Mutating an antibody Fv against a betaproteobacterial acylphosphatase

The starting design was an antibody Fv modelled against an acylphosphatase from Betaproteobacteria, with loops from both chains resting on the target.

Target sequence: MINTDETSLIVRHLRIHGLVQGVYYRQSMQEQAEALEVTGWVRNRLDSTVEAMVCGTPQALERLIEWSRSGPPAAVVSQVVVSEAEGRFSVFERLDTV

Starting design: VH: QVQLQESGAELMKPGASVKLSCKTSGYSSTSLLMEWLKQRPGHGLEWVGEIVTGFATTKYNEKFKGRATFTADTSSNMAYMQLSSLTTEDSAIYYCARWRTKRKLLEHYWGQGTSVTVSS VL: DIVMTQSPSSLSVSAGEKVTLSCKSSQSLFSSSLGVNFLAWYQQKPGQAPKLLIYGATRRASGVPDRFTGSGSGTDFTLTISSVQAEDLAVYYCQNDSASLITFGAGTKLELK

Predicted structure:
Amino acid sequence: MINTDETSLIVRHLRIHGLVQGVYYRQSMQEQAEALEVTGWVRNRLDSTVEAMVCGTPQALERLIEWSRSGPPAAVVSQVVVSEAEGRFSVFERLDTV
Amino acid sequence: QVQLQESGAELMKPGASVKLSCKTSGYSSTSLLMEWLKQRPGHGLEWVGEIVTGFATTKYNEKFKGRATFTADTSSNMAYMQLSSLTTEDSAIYYCARWRTKRKLLEHYWGQGTSVTVSS
Amino acid sequence: DIVMTQSPSSLSVSAGEKVTLSCKSSQSLFSSSLGVNFLAWYQQKPGQAPKLLIYGATRRASGVPDRFTGSGSGTDFTLTISSVQAEDLAVYYCQNDSASLITFGAGTKLELK
């Protein structure tokens, strides 16, 4: 049993503002997250924002968050609010709108 | 075991271009981040840049922008760095490196290095 | 660019001694959005590729012995080896590993007496 007490992972909550729904944002984020070995979820919110929980190394999360500030080509991202969070995830999912 | 196998040593003349390769074998598949680094003899390390393969998202150290180009072929697990307009200051060992984070463990794999010698 | 300054440039110690290596950055490496410092330490033994020791300033990478400890925040960082072993003969590099500003220090060469 090697390194059972070490963790490389942190968790963050993202709220993404702008013209970010109906532009393939959730699927694009899922693809980016999977390429970076980030787990968690992403969903649309009824207030027209996109919300995500992301779990990964600081290096992976930095890259995913940087991508999220631009998003897919059709998106117009005005702000990404990042806050501390907790959670455990096995995959990166797209969740239903709430 | 994840292993990165780099292409063999290159002897080049100033002004030429070189294309280095890096093949990933063993456990791999979900992490697509590949870094390229340079180390001159007796000097420290320089980051050349990185590619998230599959999406061809690249970032380059400004010192190499316009001269370095990263590409990849995900079907063969190959990544490439092309460096153009070589000078003697490009004589170095070039490494590829790849991150993996699974089951809370950070693993950072390096190739064995490719020696490039640029001399007139 | 963020300049990474390591000291000393070389260090000669006896096996079993505690050593402390310094790394200073010209700008803070703390990410307020992620709550971490983007500082890494690498070990490079003669004839080998570098090996990651520490990331996030304080977190040991997989397989790194617990005698290696990273500390510090902001602009001032330290790698401590609590009891130097013969296999620790290497050059140690610090790195700003933020994706937008990646740079390395010049290294500290650790030699055994």
């Amino acid at each position: 049993m090697i390194n059972t007490d070490e963790t490389s992972l942190i968790v963050r909550h993202l709220r993404i503002h702008g013209l970010v729904q109906g532009v393939y944002y959730r699927q694009s984020m899922q693809e980016q997250a999977e390429a970076l070995e980030v787990t968690g979820w992403v969903r649309n919110r009824l207030d027209s924002t996109v919300e995500a929980m992301v779990c990964g190394t600081p290096q992976a999360l930095e890259r995913l968050i940087e991508w999220s500030r631009s998003g897919p080509p059709a998106a117009v991202v005005s702000q990404v609010v990042v806050s501390e969070a907790e959670g455990r995830f096995s995959v990166f999912e797209r969740l239903d709108t709430v | 075991q994840v292993q990165l196998q780099e292409s063999g040593a290159e002897l080049m003349k100033p002004g030429a271009s070189v294309k280095l390769s890096c093949k990933t074998s063993g456990y791999s598949s979900t992490s697509l981040l590949m870094e390229w680094l340079k180390q001159r003899p007796g000097h420290g390390l320089e980051w050349v840049g990185e590619i998230v393969t599959g999406f061809a998202t690249t970032k380059y150290n400004e010192k190499f922008k316009g001269r370095a180009t990263f590409t990849a072929d995900t079907s063969s697990n190959m990544a490439y760095m092309q460096l153009s307009s070589l000078t003697t200051e490009d004589s170095a060992i070039y490494y590829c490196a790849r991150w993996r984070t699974k089951r809370k463990l950070l693993e950072h794999y390096w190739g064995q290095g490719t020696s490039v010698t640029v001399s007139s | 660019d963020i300049v990474m300054t390591q000291s000393p440039s070389s260090l000669s110690v006896s096996a079993g001694e505690k050593v402390t290596l310094s790394c200073k950055s010209s700008q803070s490496l703390f990410s307020s959005s992620l709550g971490v410092n983007f500082l890494a330490w690498y070990q490079q033994k003669p004839g080998q590729a570098p090996k990651l020791l520490i990331y996030g300033a304080t977190r040991r990478a997989s397989g790194v012995p617990d005698r290696f400890t990273g500390s510090g925040s902001g602009t001032d960082f330290t790698l401590t080896i609590s009891s130097v072993q013969a296999e620790d003969l290497a050059v140690y590099y610090c790195q700003n590993d933020s994706a937008s500003l990646i740079t390395f220090g010049a290294g500290t060469k650790l030699e055994l007496k």

Residues marked HC or LC belong to the antibody's heavy or light chain, and unmarked residues belong to the target. Numbering is sequential along each chain. All structures were computed, as was every verdict on whether a mutation helped, hurt or left binding alone.

The light chain lay along the target helix containing P58, Q59 and E62 and reached the strand residues I10, R12 and V82. From the heavy chain, HC E50 and HC K59 formed salt bridges with R63 and E66 on that helix. CDR-H1 and CDR-H2 met A35 on another helix, while CDR-H3 reached the loop residues T7, S8 and E37. Each mutant was built on the running best, initially this design, and compared with it.

The first mutation was LC L34→A in CDR-L1. The leucine nestled among I10, L61, E62 and I65, with its backbone hydrogen bonded to R12. Predicted binding was greatly reduced. The mutant could not be placed reliably on the target, so its contacts are unknown, but a methyl group probably left this largely hydrophobic patch unfilled.

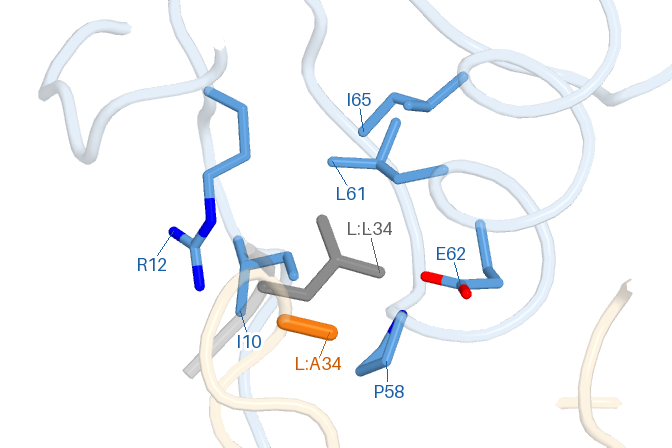
LC L34→A near I10, R12, L61 and I65, with the old side chain gray, the new one orange and target residues blue. The close-ups each come from a single predicted structure, whose polar contacts are dashed; the text goes by what most predictions agree on, which may be fewer bonds.

LC L34→P put a proline in place of the same leucine between strand and helix. This also greatly reduced predicted binding and gave no trustworthy model of the complex. Proline restricts the backbone, but the simplest explanation for both mutants is that neither side chain has leucine's reach.

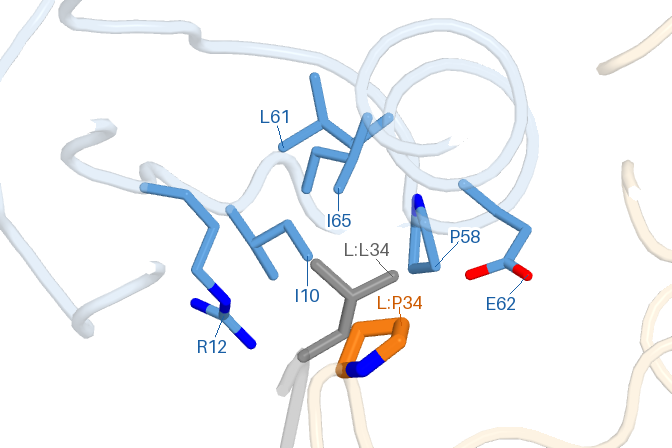
LC L34→P near I10, R12, L61 and I65.

In CDR-H3, HC W99→V replaced a tryptophan that leaned against Q59. Predicted binding was sharply reduced, and the antibody's position became uncertain. That modest contact hardly accounts for the loss, so the large ring may also have supported the loop.

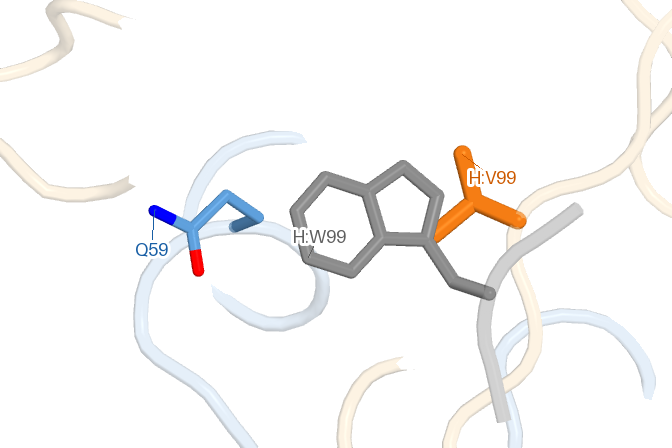
HC W99→V near Q59.

The next mutant combined HC L32→Q in CDR-H1 with HC K104→G in CDR-H3. The leucine touched A35 and shared a backbone hydrogen bond with it. The lysine touched T7, bonded to S8 through its backbone and lay near the like charge of R88. Predicted binding was essentially unchanged, and neither mutation was kept. HC Q32 only grazed A35, while HC G104 retained a bond to S8. Elsewhere, HC R100 gained a salt bridge with E37 and LC S33 left V82. Gains and losses may have cancelled.

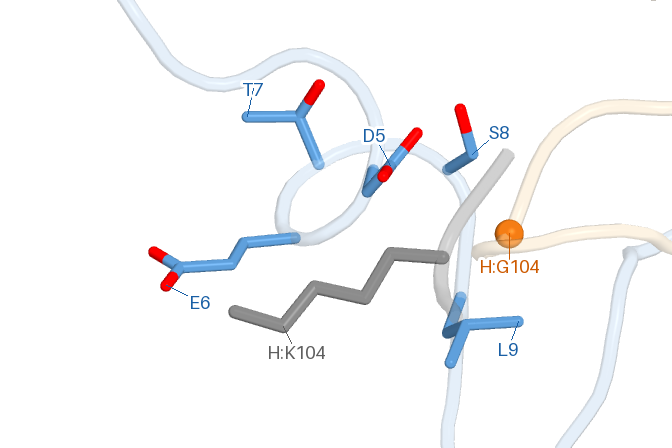
HC K104→G near T7, S8 and L9.

LC S33→T added a methyl group to a CDR-L1 serine that rested against V82. Predicted binding improved, making this the running best. The threonine stayed on V82 and gained a backbone hydrogen bond to R12, while neighbouring LC L34 now reached P58. The branched side chain may have settled the loop more snugly against the strands.

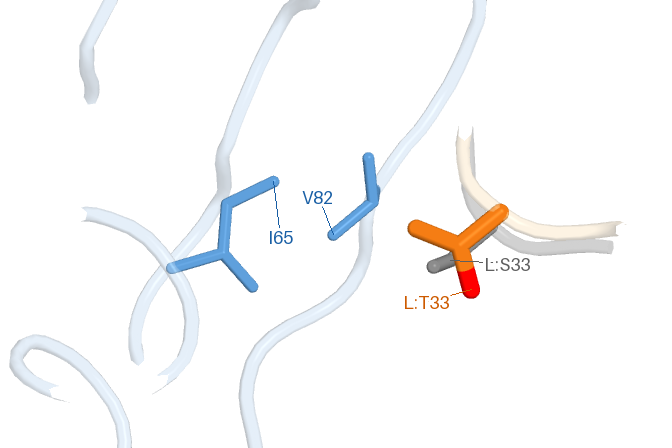
LC S33→T near I65 and V82.

Further along CDR-L1, LC F38→R replaced a ring lying over P58, Q59 and E62. The result was a large reduction in predicted binding, with no dependable placement of the antibody. A flexible, charged chain was probably a poor substitute for a flat ring covering the helix.

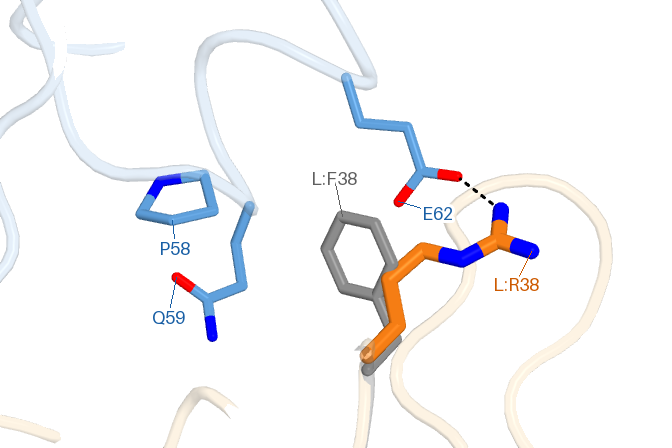
LC F38→R near P58, Q59 and E62.

HC F55→N in CDR-H2 was then paired with LC R59→Y in CDR-L2. The phenylalanine contacted E31, Q32 and A35, and the arginine hydrogen bonded to the backbone of T7. Together they improved predicted binding, and both were carried forward. HC N55 just brushed E31 and Q32, while LC Y59 lay against T7 and S8. Salt bridges appeared from HC E35 to R63 and from HC R98 to E37, and HC L33 reached L36, although HC S31 left E37. A ring may suit the T7 loop and a small polar residue the surface at Q32, but neither mutation can be credited separately.

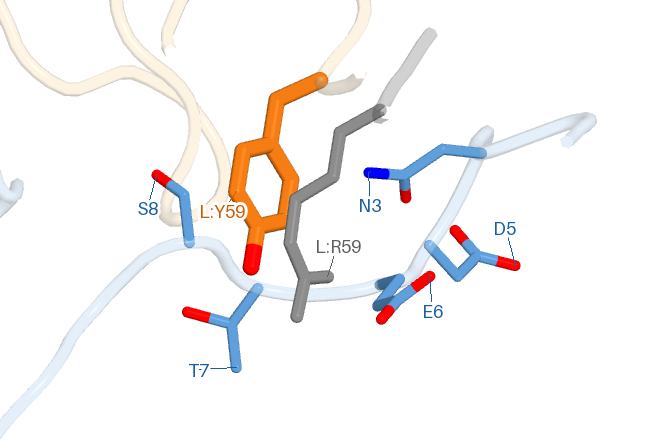
LC R59→Y near E6, T7 and S8.

HC W99→F exchanged the tryptophan, now only lightly touching E37 and R63, for a smaller aromatic residue. Predicted binding was reduced. The phenylalanine kept just a faint contact with E37. As with valine, the target contacts explain little, and the full bulk of tryptophan may be needed within the antibody.

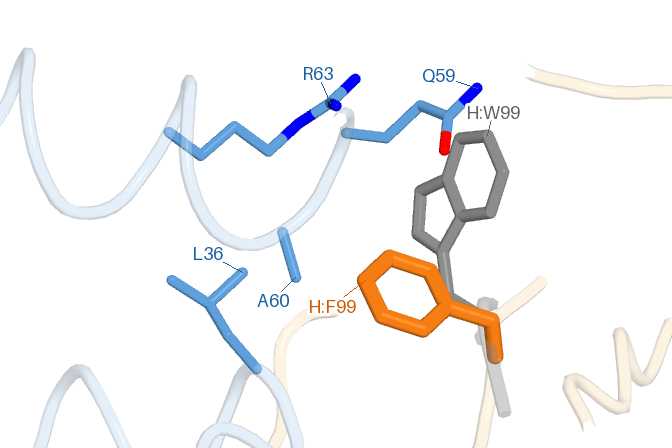
HC W99→F near L36, Q59 and R63.

LC F38→R was tried again on the current running best, where the ring still covered P58, Q59 and E62. Once more, predicted binding was greatly reduced. This time the arginine could be seen forming a salt bridge with E62, but it had lost P58 and Q59. New heavy-chain contacts with E31, A35 and T57 did not compensate. An exposed salt bridge competes with water, and here it was apparently worth less than the ring's packing.

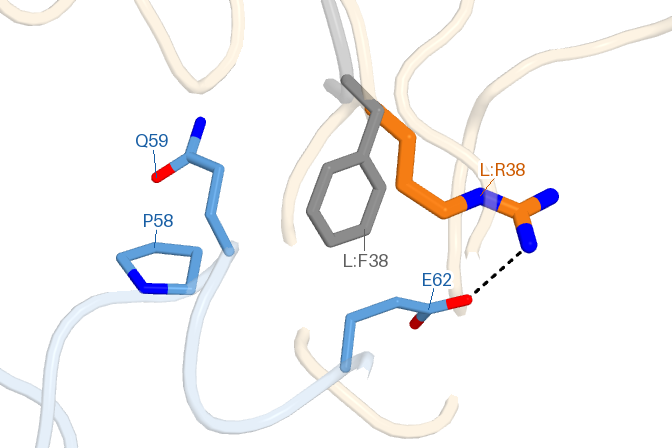
LC F38→R near P58, Q59 and E62.

HC R100→W replaced a CDR-H3 arginine lying against E37. The mutation reduced predicted binding. The tryptophan scarcely met E37, and although HC S31 reached A35, the bonds from HC T101 to E37, HC E35 to R63 and LC Y55 to S8 disappeared. The bulky neutral ring probably shifted the loop, besides removing a charge that complemented the glutamate.

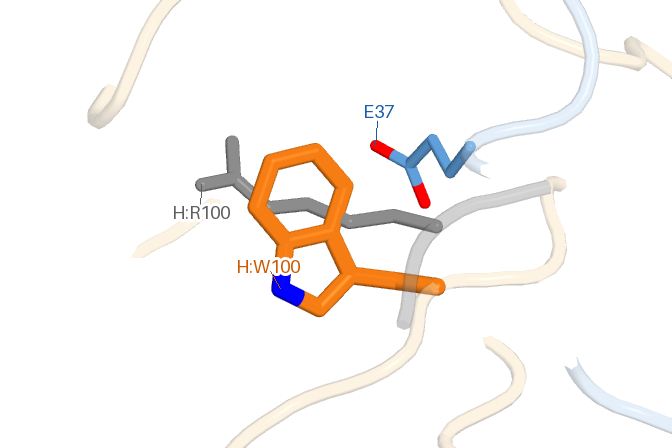
HC R100→W near E37.

In CDR-L3, LC D97→F replaced an aspartate that by then made only glancing contact with Q59, E62 and R63. Predicted binding was reduced here too. The ring did settle against Q59, and HC N55 gained a hydrogen bond to E31, so the contacts do not explain the loss. A large nonpolar group may simply have fitted poorly in these polar surroundings.

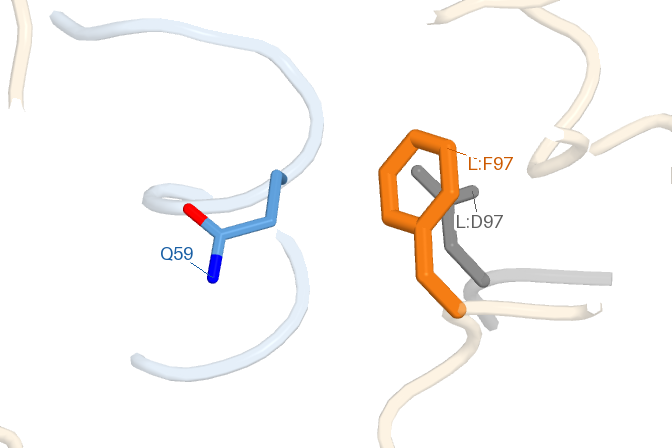
LC D97→F near Q59.

HC K104→G was next made on its own. The lysine now touched T7 and L9 and paired backbone to backbone with S8. Predicted binding was improved, and the mutant became the running best. The glycine kept that pairing and bonded further to S8, while HC L105 reached T7 and HC T101 reached T57. The salt bridges from HC E35 and HC R98 were lost, as was the contact of LC Y55 with Q59. Removing the side chain probably let the backbones fit more closely. The earlier double mutant may have shown no gain because of HC L32→Q or because its background differed.

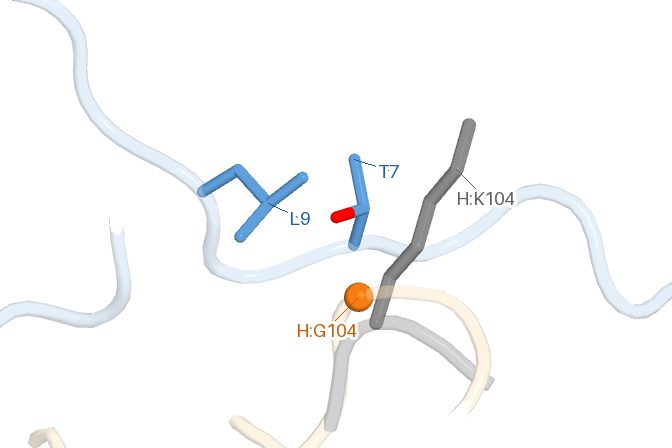
HC K104→G near T7 and L9.

LC Y59→T shortened the tyrosine that now stretched along E6, T7 and S8. A large reduction in predicted binding followed. The threonine made no lasting contact with the target. HC G104 lost its backbone pairing with S8, HC L105 left T7 and LC Y55 lost its hydrogen bond to S8, which new bonds to R63 and Q32 did not offset. The ring seems to have held this target loop where both chains could grip it.

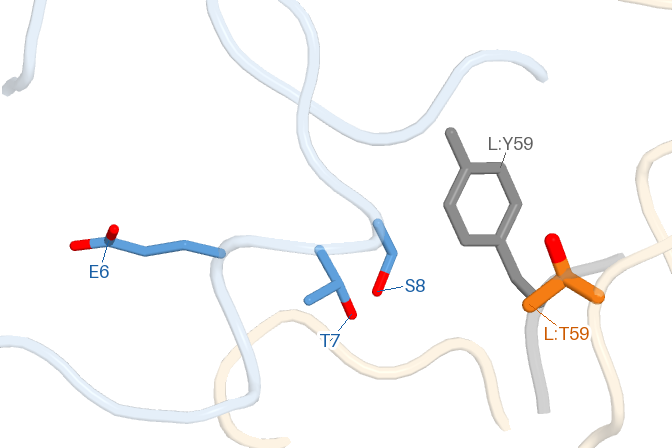
LC Y59→T near E6, T7 and S8.

Another mutant joined HC N55→F with HC T101→R. The asparagine hydrogen bonded to Q32, while the CDR-H3 threonine touched T57 and bonded to E37 through its backbone. Predicted binding was strongly reduced. The restored phenylalanine rested on E31, and the arginine kept the E37 bond but lay against L9 and E37 instead of T57. The HC G104 pairing with S8 and the HC L105 contact with T7 were lost. CDR-H3 may have been displaced, though this mutant could not show which mutation was responsible.

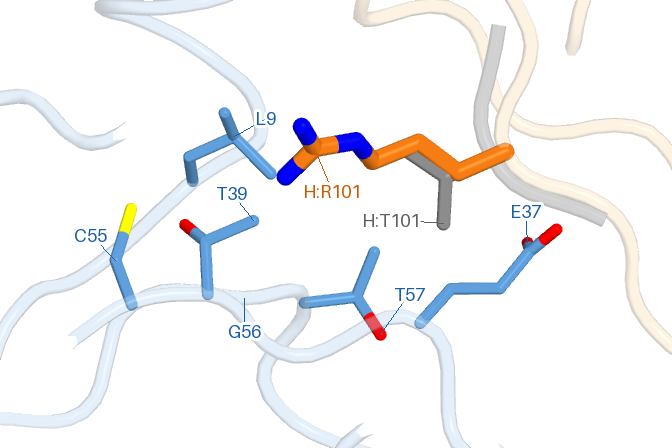
HC T101→R near L9, E37 and T57.

HC T101→R was then made alone, again replacing the threonine beside T57 and E37. It was enough to reduce predicted binding greatly. The arginine touched L9 and bonded to the backbones of E37 and C55, and HC V52 reached A35, yet the T57 contact and that of HC L105 with T7 were gone. Despite its extra hydrogen bonds, the long side chain probably disturbed the fit of the loop.

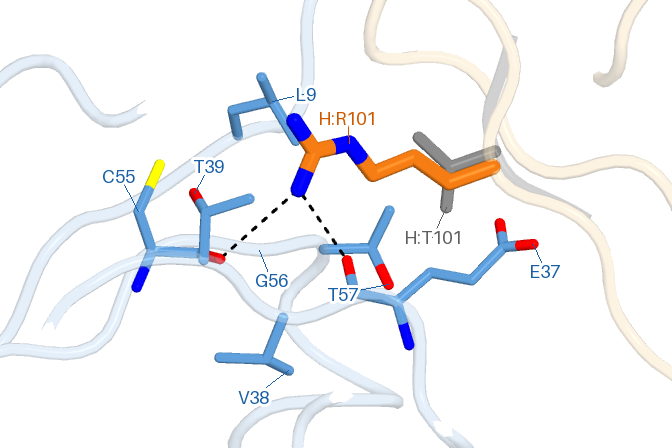
HC T101→R near L9, E37, C55 and T57.

HC N55→S substituted serine for the asparagine bonded to Q32. Predicted binding stayed about the same, and the running best kept asparagine. The serine also hydrogen bonded to Q32, as did nearby HC T57, suggesting that either small polar side chain could serve.

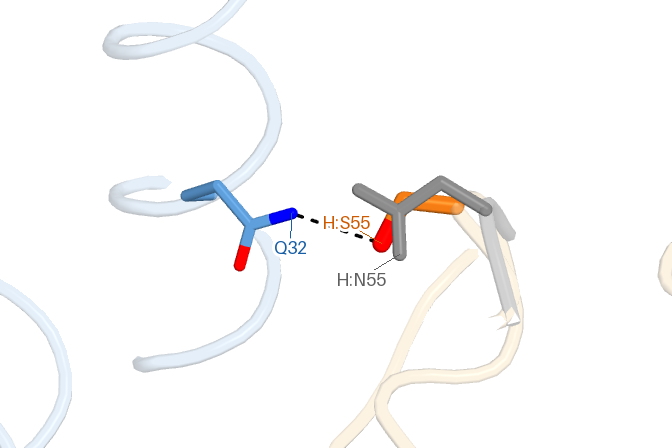
HC N55→S near Q32.

HC L106→Y in CDR-H3 was combined with LC Y59→K. The leucine skimmed T57 and Q59, while the tyrosine lay along E6, T7 and S8. This pair greatly reduced predicted binding. HC Y106 only brushed Q59, and LC K59 only brushed T7 and S8. Bonds appeared from HC E35 to R63 and HC K102 to E37, but HC G104, HC L105 and LC Y55 lost the same contacts as in the LC Y59→T mutant. That resemblance points to the missing ring, although HC L106→Y may have contributed.

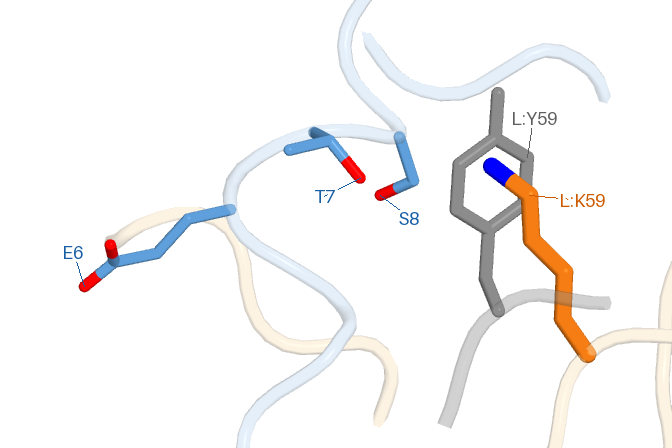
LC Y59→K near E6, T7 and S8.

LC R60→K changed a CDR-L2 arginine with no persistent target contact. Predicted binding was effectively unchanged, and the mutation was not kept. The lysine also stayed clear of the target, though LC Y59 lost its contact with T7. Keeping the same charge outside the interface probably altered little.

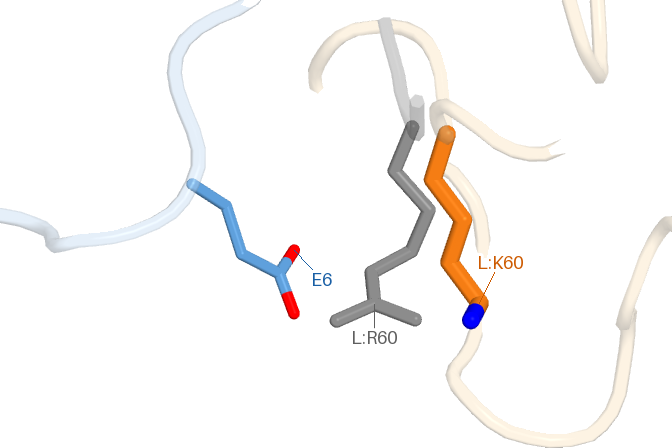
LC R60→K near E6.

The best design overall carried LC S33→T, HC F55→N, LC R59→Y and HC K104→G. Its predicted binding was greatly improved over the start, and its interface was modelled with confidence.

Final design: VH: QVQLQESGAELMKPGASVKLSCKTSGYSSTSLLMEWLKQRPGHGLEWVGEIVTGNATTKYNEKFKGRATFTADTSSNMAYMQLSSLTTEDSAIYYCARWRTKRGLLEHYWGQGTSVTVSS VL: DIVMTQSPSSLSVSAGEKVTLSCKSSQSLFSSTLGVNFLAWYQQKPGQAPKLLIYGATYRASGVPDRFTGSGSGTDFTLTISSVQAEDLAVYYCQNDSASLITFGAGTKLELK

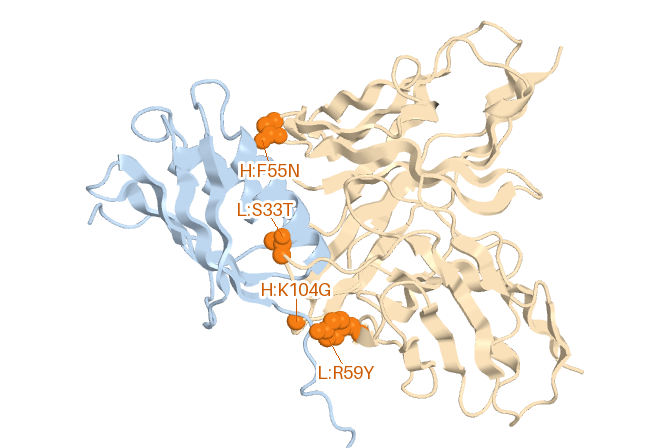
The final complex, with the target pale blue, the antibody pale orange and side chains differing from the start as orange spheres.

Against this target, the predictions favored hydrophobic cover over the helix and adjoining strands: leucine at LC 34 against I10 and L61, phenylalanine at LC 38 over P58 and E62, and threonine at LC 33 beside V82. At the loop from E6 to S8, they favored a tyrosine ring at LC 59 and glycine at HC 104 for close backbone pairing. CDR-H3 did best with tryptophan at HC 99, arginine at HC 100 facing E37 and a compact threonine at HC 101. Polar residues suited the rest, with asparagine or serine at HC 55 for Q32 and aspartate at LC 97 for Q59. The salt bridges from HC E50 to R63 and HC K59 to E66 were present at both start and finish, but were not tested by mutation.

The predictions argued against shrinking LC L34, HC W99 or LC Y59, and against putting bulky rings at HC 100 or LC 97. They also disfavored arginine at LC 38 or HC 101, where new polar bonds came at the cost of existing packing.